Student: The target is a MaoC family dehydratase from Chryseobacterium flavum, or possibly one domain of it: MIIINNFMEYKSLEGQMVGSSNWHIIDQKQINRFAETTLDDQWIHTNEERAKKESPYRSTIAHGYLTLSLIPYLWKQIAEVRNISMEVNYGIENFRFGQPVKANDKVRLEATIKSVQNLKGTVKVMVGAKLMIKDQVKSAYTGDVVFLYHFS

The starting minibinder is: RTRYVNGFRINGDVSEAAVQEDAKYFDPEDGYTLEEFLETARRLRRAMRDDPAAFLRLVEEVEAEIARRRRARQ

Co-folded model of the target and the binder:
Amino acid sequence: MIIINNFMEYKSLEGQMVGSSNWHIIDQKQINRFAETTLDDQWIHTNEERAKKESPYRSTIAHGYLTLSLIPYLWKQIAEVRNISMEVNYGIENFRFGQPVKANDKVRLEATIKSVQNLKGTVKVMVGAKLMIKDQVKSAYTGDVVFLYHFS
Amino acid sequence: RTRYVNGFRINGDVSEAAVQEDAKYFDPEDGYTLEEFLETARRLRRAMRDDPAAFLRLVEEVEAEIARRRRARQ
Repeated sequence: MIIINNFMEYKSLEGQMVGSSNWHIIDQKQINRFAETTLDDQWIHTNEERAKKESPYRSTIAHGYLTLSLIPYLWKQIAEVRNISMEVNYGIENFRFGQPVKANDKVRLEATIKSVQNLKGTVKVMVGAKLMIKDQVKSAYTGDVVFLYHFS
Repeated sequence: RTRYVNGFRINGDVSEAAVQEDAKYFDPEDGYTLEEFLETARRLRRAMRDDPAAFLRLVEEVEAEIARRRRARQ
């Protein structure tokens, strides 16, 4: 885990892959709770028996948006930004899903600092996010998450 | 902890000390004078305190203005 104390430390990381999260298991219980919460209970996510027989993956799969929604949790395992009075999830850009994540797959976030801009005291950071699936070459997604900060 | 966007603001740091801390990273290549920088920094911090939706719009406007001024200096 890296520690970032101010704008210049963040700026010095521009262009660098700054680390990876721990592996996280997406189990069927987590998938089912997300299905309930988002009202997306399609059989490919929630019906284990049918998915085993009829899915091209022979398993239920996580919702793509579930895997996206884990970014704030996984990002905190990679970086700790200190000396801030404000942090905001500003946006998501250039995002594309790739490989499906099956129930009980392990995922981890790989993060690259793509840009760090100082907008007259509001610091805008674009983090390139790549979600890896254990034992697979191709990722579950790539995309950019954008944070805003005020440093103290 | 950080402040929430869209209706939940607890404490904004709008102090002159925080604005002077922002000024440590003043970049004249952006085409702002130091006074324009300080005024903009105050606006951003006050907007975040008082109206987070307006803050997000102001961030977009500031980013666009920096780009315009950099282009005009060429």

Tutor: All structures and effects on binding here are model predictions, with no laboratory measurement behind them.

Student: Does Pro52→Leu bring stronger predicted binding than the starting design has?

Tutor: No, it weakens greatly, and the binder can no longer be placed reliably. Binder Pro52, in helix 3, has no lasting target contact, so contacts do not explain this. Proline's rigid ring may help set the local fold.

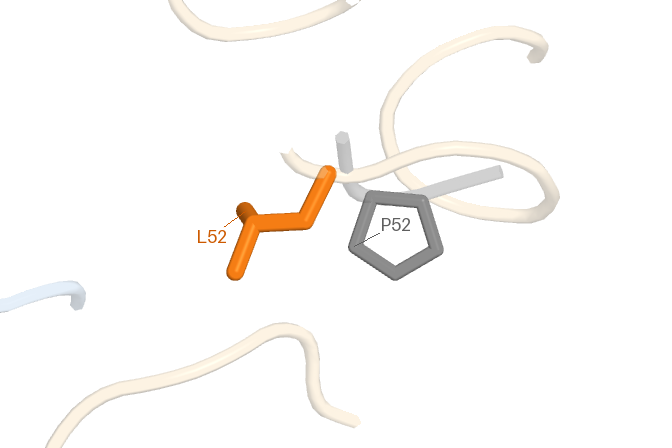
Pro52→Leu, with the old side chain gray and the new one orange; target residues, blue in these close-ups, are too distant to appear. Only one of the repeated predictions is pictured each time, with dashes for its possible hydrogen bonds; the text follows the consensus of the predictions, so the two can differ.

Student: Is modelled binding worse or better with Arg45→Gln?

Tutor: Worse. In binder helix 2, Arg45 lies against target His150 and hydrogen-bonds to the backbone of target Phe151. The shorter glutamine loses that bond and only grazes His150. The binder shifts, trading several other contacts, so arginine's reach probably helps hold it in position.

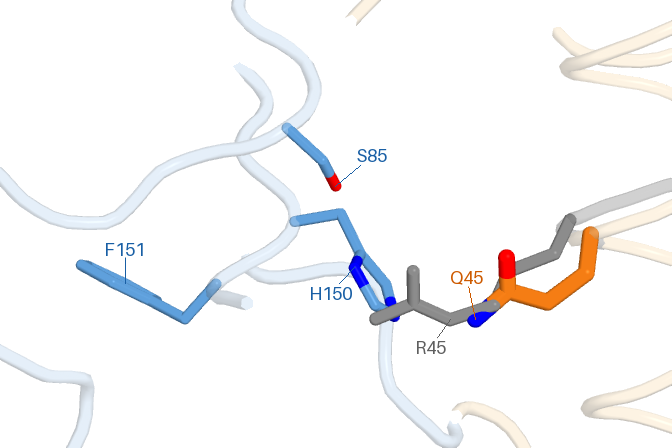
Arg45→Gln with target Ser85, His150 and Phe151.

Student: Evaluate the effect of Asp27→Trp on affinity.

Tutor: No discernible effect is predicted. Either side chain in this binder loop merely brushes target Lys120, so the large ring adds little, although a few contacts change elsewhere. We keep the starting design.

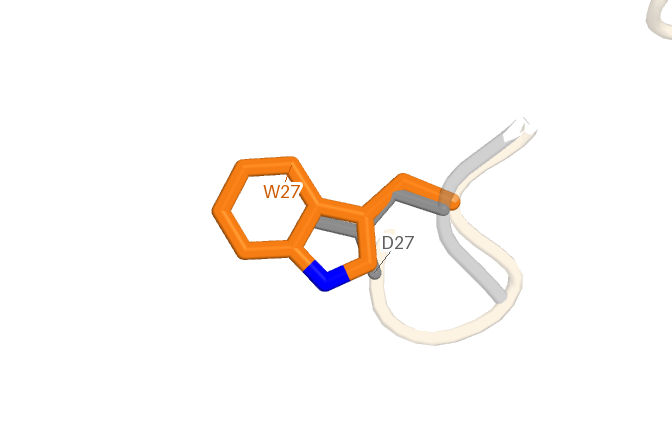
Asp27→Trp, with no target residue near enough to draw.

Student: Does Glu63→Leu strengthen predicted binding?

Tutor: No, it is far weaker, with no dependable bound arrangement. Glu63, in binder helix 3, rests against target Leu119 and forms a salt bridge with target Lys124. Leucine cannot supply the negative charge, which likely matters here.

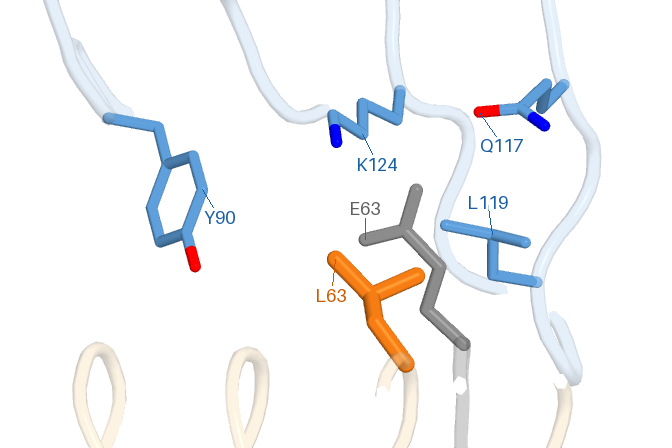
Glu63→Leu with target Tyr90, Gln117, Leu119 and Lys124.

Student: Is computed binding worse or better with Glu21→Asn and Met48→Phe together?

Tutor: Better, making this the best design so far. In binder helix 1, Asn21 keeps glutamate's contact with target Ser152 and adds a hydrogen bond to its backbone. In helix 2, Phe48 reaches target Val88 as well as Met86, which methionine already touches; a broad ring suits these nonpolar strand residues. Binder Val59 also gains contact with target Tyr90. This variant alone cannot divide the credit.

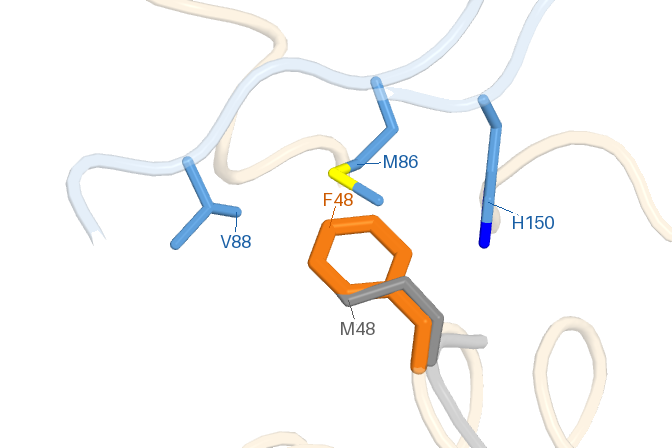
Met48→Phe with target Met86, Val88 and His150.

Student: Evaluate what Arg1→Met does to affinity.

Tutor: Predicted affinity increases, and Met1 joins the best design so far. Neither residue at this end of the binder touches the target consistently, so the contacts leave the gain unexplained.

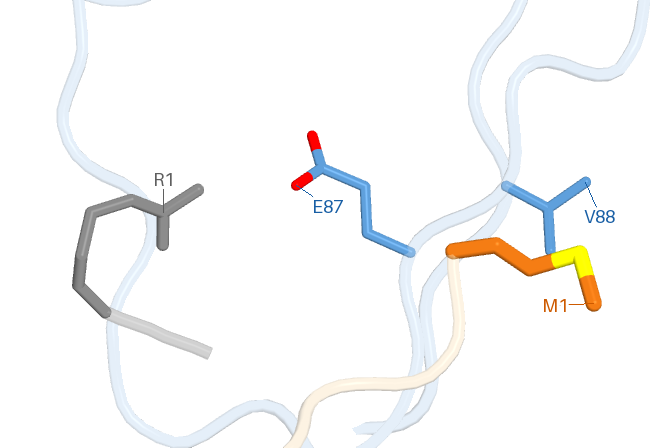
Arg1→Met, with the old binder overlaid on the new pose, beside target Glu87 and Val88.

Student: Does the reversal Phe48→Met give stronger modelled binding than the best design so far?

Tutor: No, binding weakens. Both residues meet target Met86, but with methionine, binder Asn21 no longer nestles against target Ser152. This isolates position 48 and supports keeping phenylalanine, perhaps because its rigid ring seats the binder better.

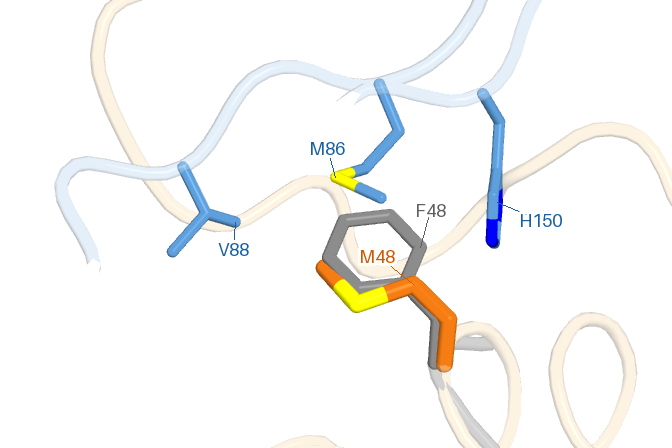
Phe48→Met with target Met86, Val88 and His150.

Student: Is predicted binding worse or better with Arg3→Asn plus Asp22→Ala?

Tutor: Far worse, and the binder's placement becomes uncertain. Before the change, binder loop residue Arg3 touches target Ile84, and Asp22 in helix 1 touches target Gly121. Both replacements shorten a side chain and remove a charge, and either could be responsible.

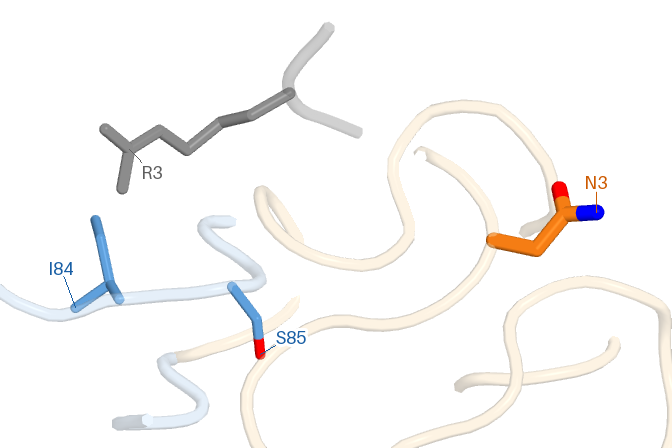
Arg3→Asn, overlaid on the earlier design's pose, with target Ile84 and Ser85.

Student: Evaluate the combined effect of Asp13→Glu and Tyr32→Leu.

Tutor: Computed affinity decreases sharply. Both are in binder loops. Asp13 skims target Ser85 and Ser152, whereas glutamate makes no lasting contact. Leu32 still meets target Lys120, as tyrosine does, but lacks an aromatic face for the lysine to lie on. Binder Asn21 also loses its hydrogen bond and contact with Ser152. The two replacements cannot be judged separately.

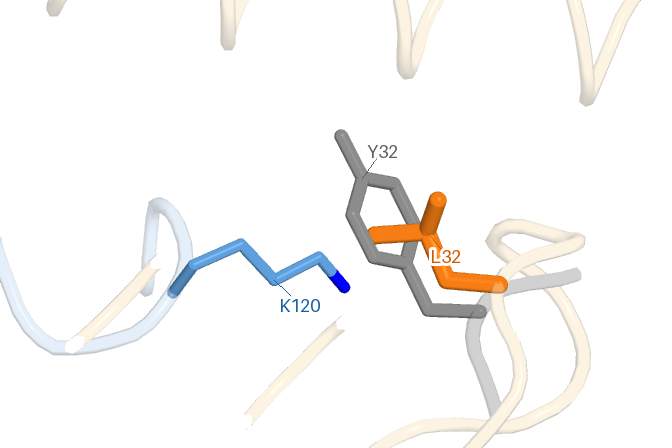
Tyr32→Leu with target Lys120.

Student: Does Phe48→Arg bring about stronger predicted binding?

Tutor: No, it weakens greatly, and no trustworthy complex emerges. Arginine brings a charge where phenylalanine covers nonpolar target Met86. With methionine a milder loss, the site appears to want a hydrophobic residue, preferably aromatic.

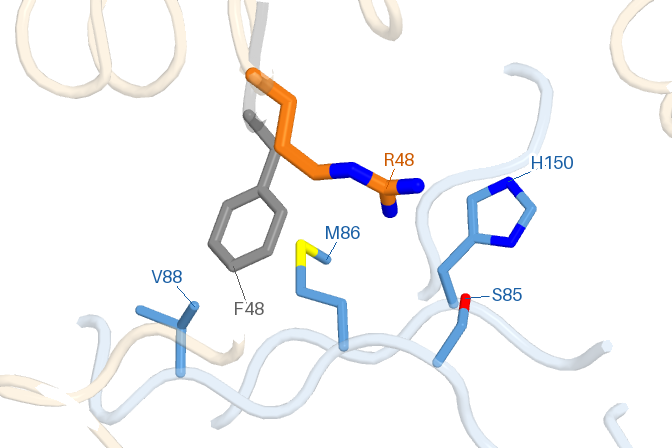
Phe48→Arg with target Ser85, Met86, Val88 and His150.

Student: Is modelled binding worse or better with Glu63→Arg?

Tutor: Much worse. Arginine keeps the contact with target Leu119, but puts a positive charge near target Lys124 in place of the salt bridge. Since leucine also fares badly, the negative charge is probably what this position needs.

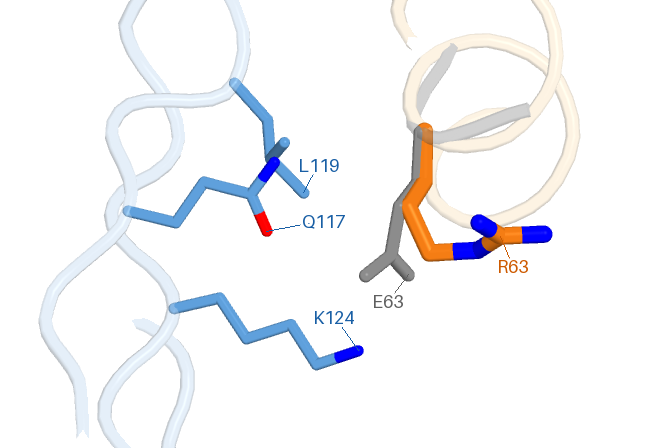
Glu63→Arg with target Gln117, Leu119 and Lys124.

Student: Evaluate the effect of Arg3→Leu on affinity.

Tutor: Predicted affinity falls steeply. Binder Arg3 leans on target Ile84, while leucine, though hydrophobic, makes no persistent target contact. Arginine's length or charge may matter, which would also fit the variant containing Asn3, but one lost contact is a thin explanation for so large a drop.

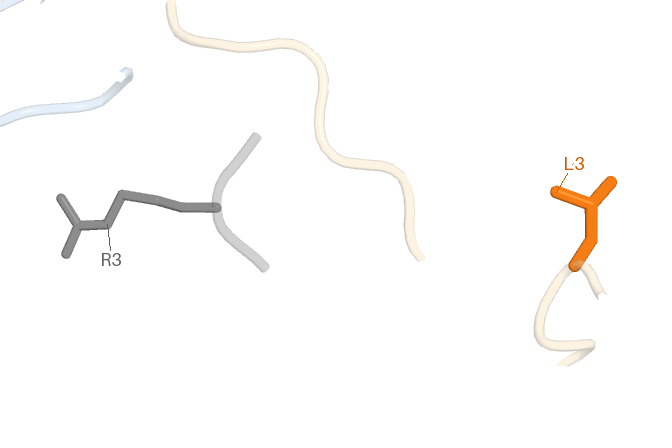
Arg3→Leu, with the old binder overlaid on the new pose and no target residue close enough to draw.

Student: Does Phe37→Ser strengthen computed binding?

Tutor: Yes, stronger binding results, and this becomes the best design so far. In binder helix 2, Phe37 lies against target Lys120. Serine keeps that contact and adds a hydrogen bond, while binder Phe26 now meets the lysine too. A small hydroxyl-bearing side chain plausibly satisfies the lysine's polar tip while leaving room for the neighboring ring.

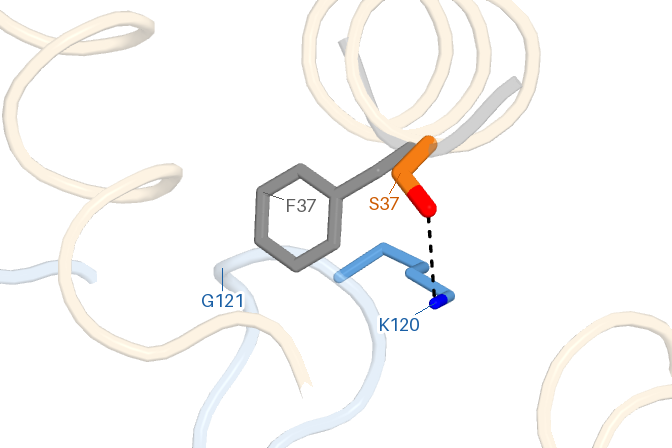
Phe37→Ser with target Lys120 and Gly121.

Student: Is predicted binding worse or better with Val59→Asp?

Tutor: Far worse, leaving no reliable placement. Val59, in binder helix 3, sits against target Tyr90 and Leu148. Covering that largely nonpolar surface with a carboxylate would likely strip water from the charge without offering it an opposite one.

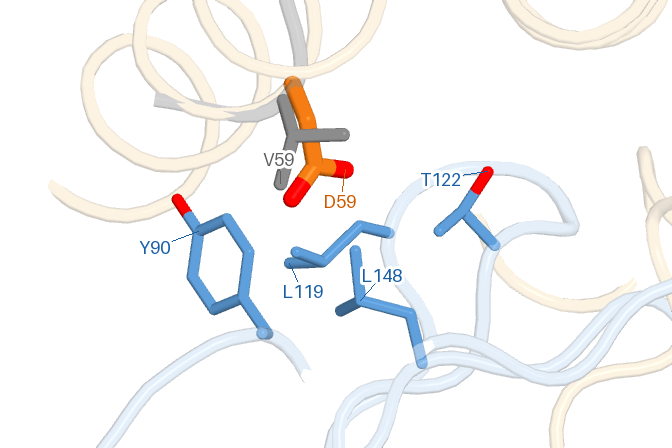
Val59→Asp, overlaid on the earlier design's pose, with target Tyr90, Leu119, Thr122 and Leu148.

Student: Evaluate Asp13→Glu together with Leu44→Ile.

Tutor: Modelled affinity decreases. Binder Glu13 again loses aspartate's light contacts. In helix 2, Leu44 presses against target Lys120, whereas isoleucine, branching nearer the backbone, only grazes it and nearby residues. Binder Phe55 loses target Thr122 and His150, and binder Asn21 fits less closely against target Ser152. Poorer shape at position 44 is plausible, but Glu13 appears in both weakened pairs and may contribute.

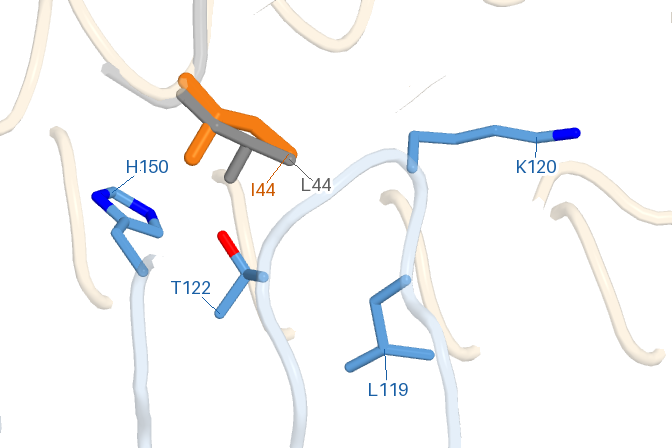
Leu44→Ile with target Leu119, Lys120, Thr122 and His150.

Student: Do Gly7→Trp and Phe26→Gln together give stronger predicted binding?

Tutor: No, it weakens greatly. Both lie in binder loops. Gly7 has no regular target contact, and tryptophan only brushes target Glu87 and Val88. Gln26 scarcely reaches target Lys120, where phenylalanine fits closely, and binder Ser37 loses its close fit there too. The lost ring, the added bulk at position 7, or both could be the cause.

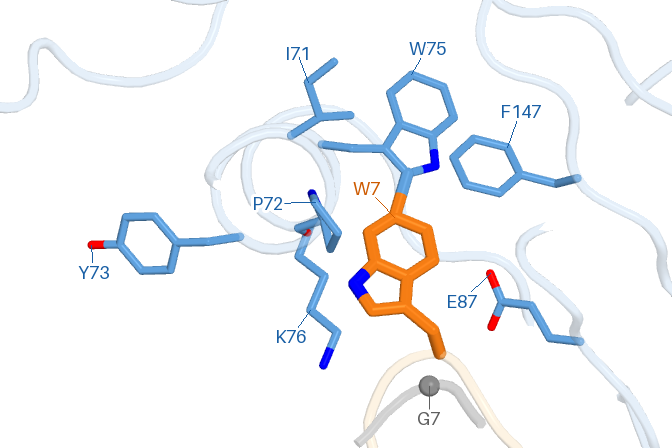
Gly7→Trp with nearby target residues including Tyr73, Trp75, Lys76 and Glu87.

Student: Is computed binding worse or better with Tyr32→Trp?

Tutor: Neither; it is about the same. Both rings in this binder loop lie against target Lys120, suggesting that either aromatic face serves. Tyr32 stays.

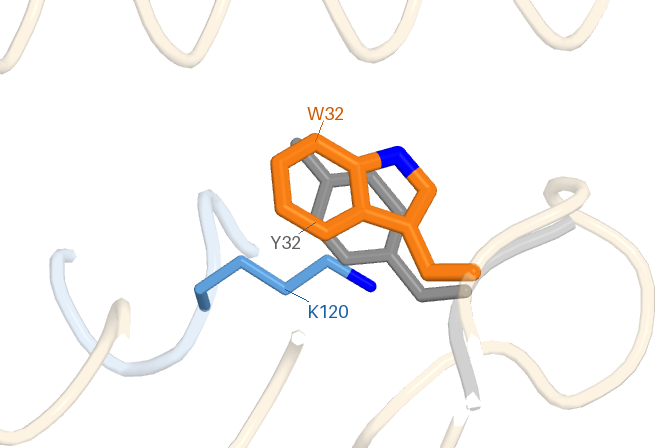
Tyr32→Trp with target Lys120.

Student: Which design is best overall?

Tutor: The one carrying Arg1→Met, Glu21→Asn, Phe37→Ser and Met48→Phe. It is predicted to bind far better than the starting design, with a confidently modelled interface. Its sequence is: MTRYVNGFRINGDVSEAAVQNDAKYFDPEDGYTLEESLETARRLRRAFRDDPAAFLRLVEEVEAEIARRRRARQ

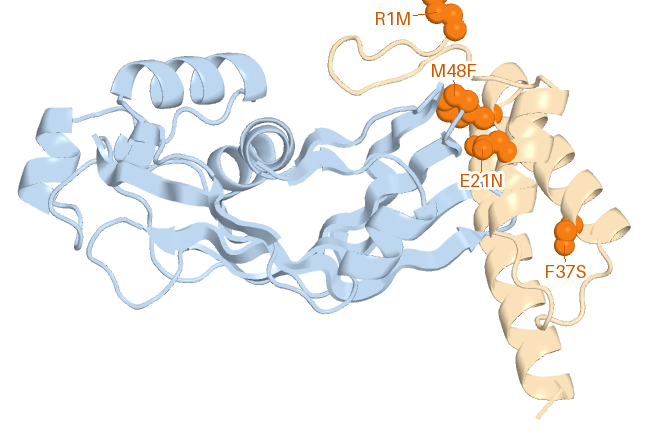
The final complex, with the target pale blue, the binder pale orange and side chains that differ from the start as orange spheres.

Student: What does this target want from a binder?

Tutor: The predictions favor nonpolar cover for the target's strands around Met86, Val88, Tyr90 and Leu148, supplied by binder Phe48, Phe55, Leu56 and Val59. A ring does best among the residues tried at 48, while Phe55 and Leu56 are supported only by their contacts.

They also favor enclosing target Lys120. The binder does this with aromatic residues at 26 and 32, Thr40, Leu44 and Ile66 alongside, a salt bridge from Asp30 and a hydrogen bond from the small Ser37. Other favored polar links are an acidic residue at 63 for target Lys124, the long Arg45 for the backbone of target Phe151 and, less certainly, Asn21 for the backbone of target Ser152.

The predictions argue against arginine at 48, aspartate at 59, leucine or a positive charge at 63, and a shorter side chain at 45. They also favor keeping binder Pro52, Arg3 and Met1, even though none is among the final design's main contacts.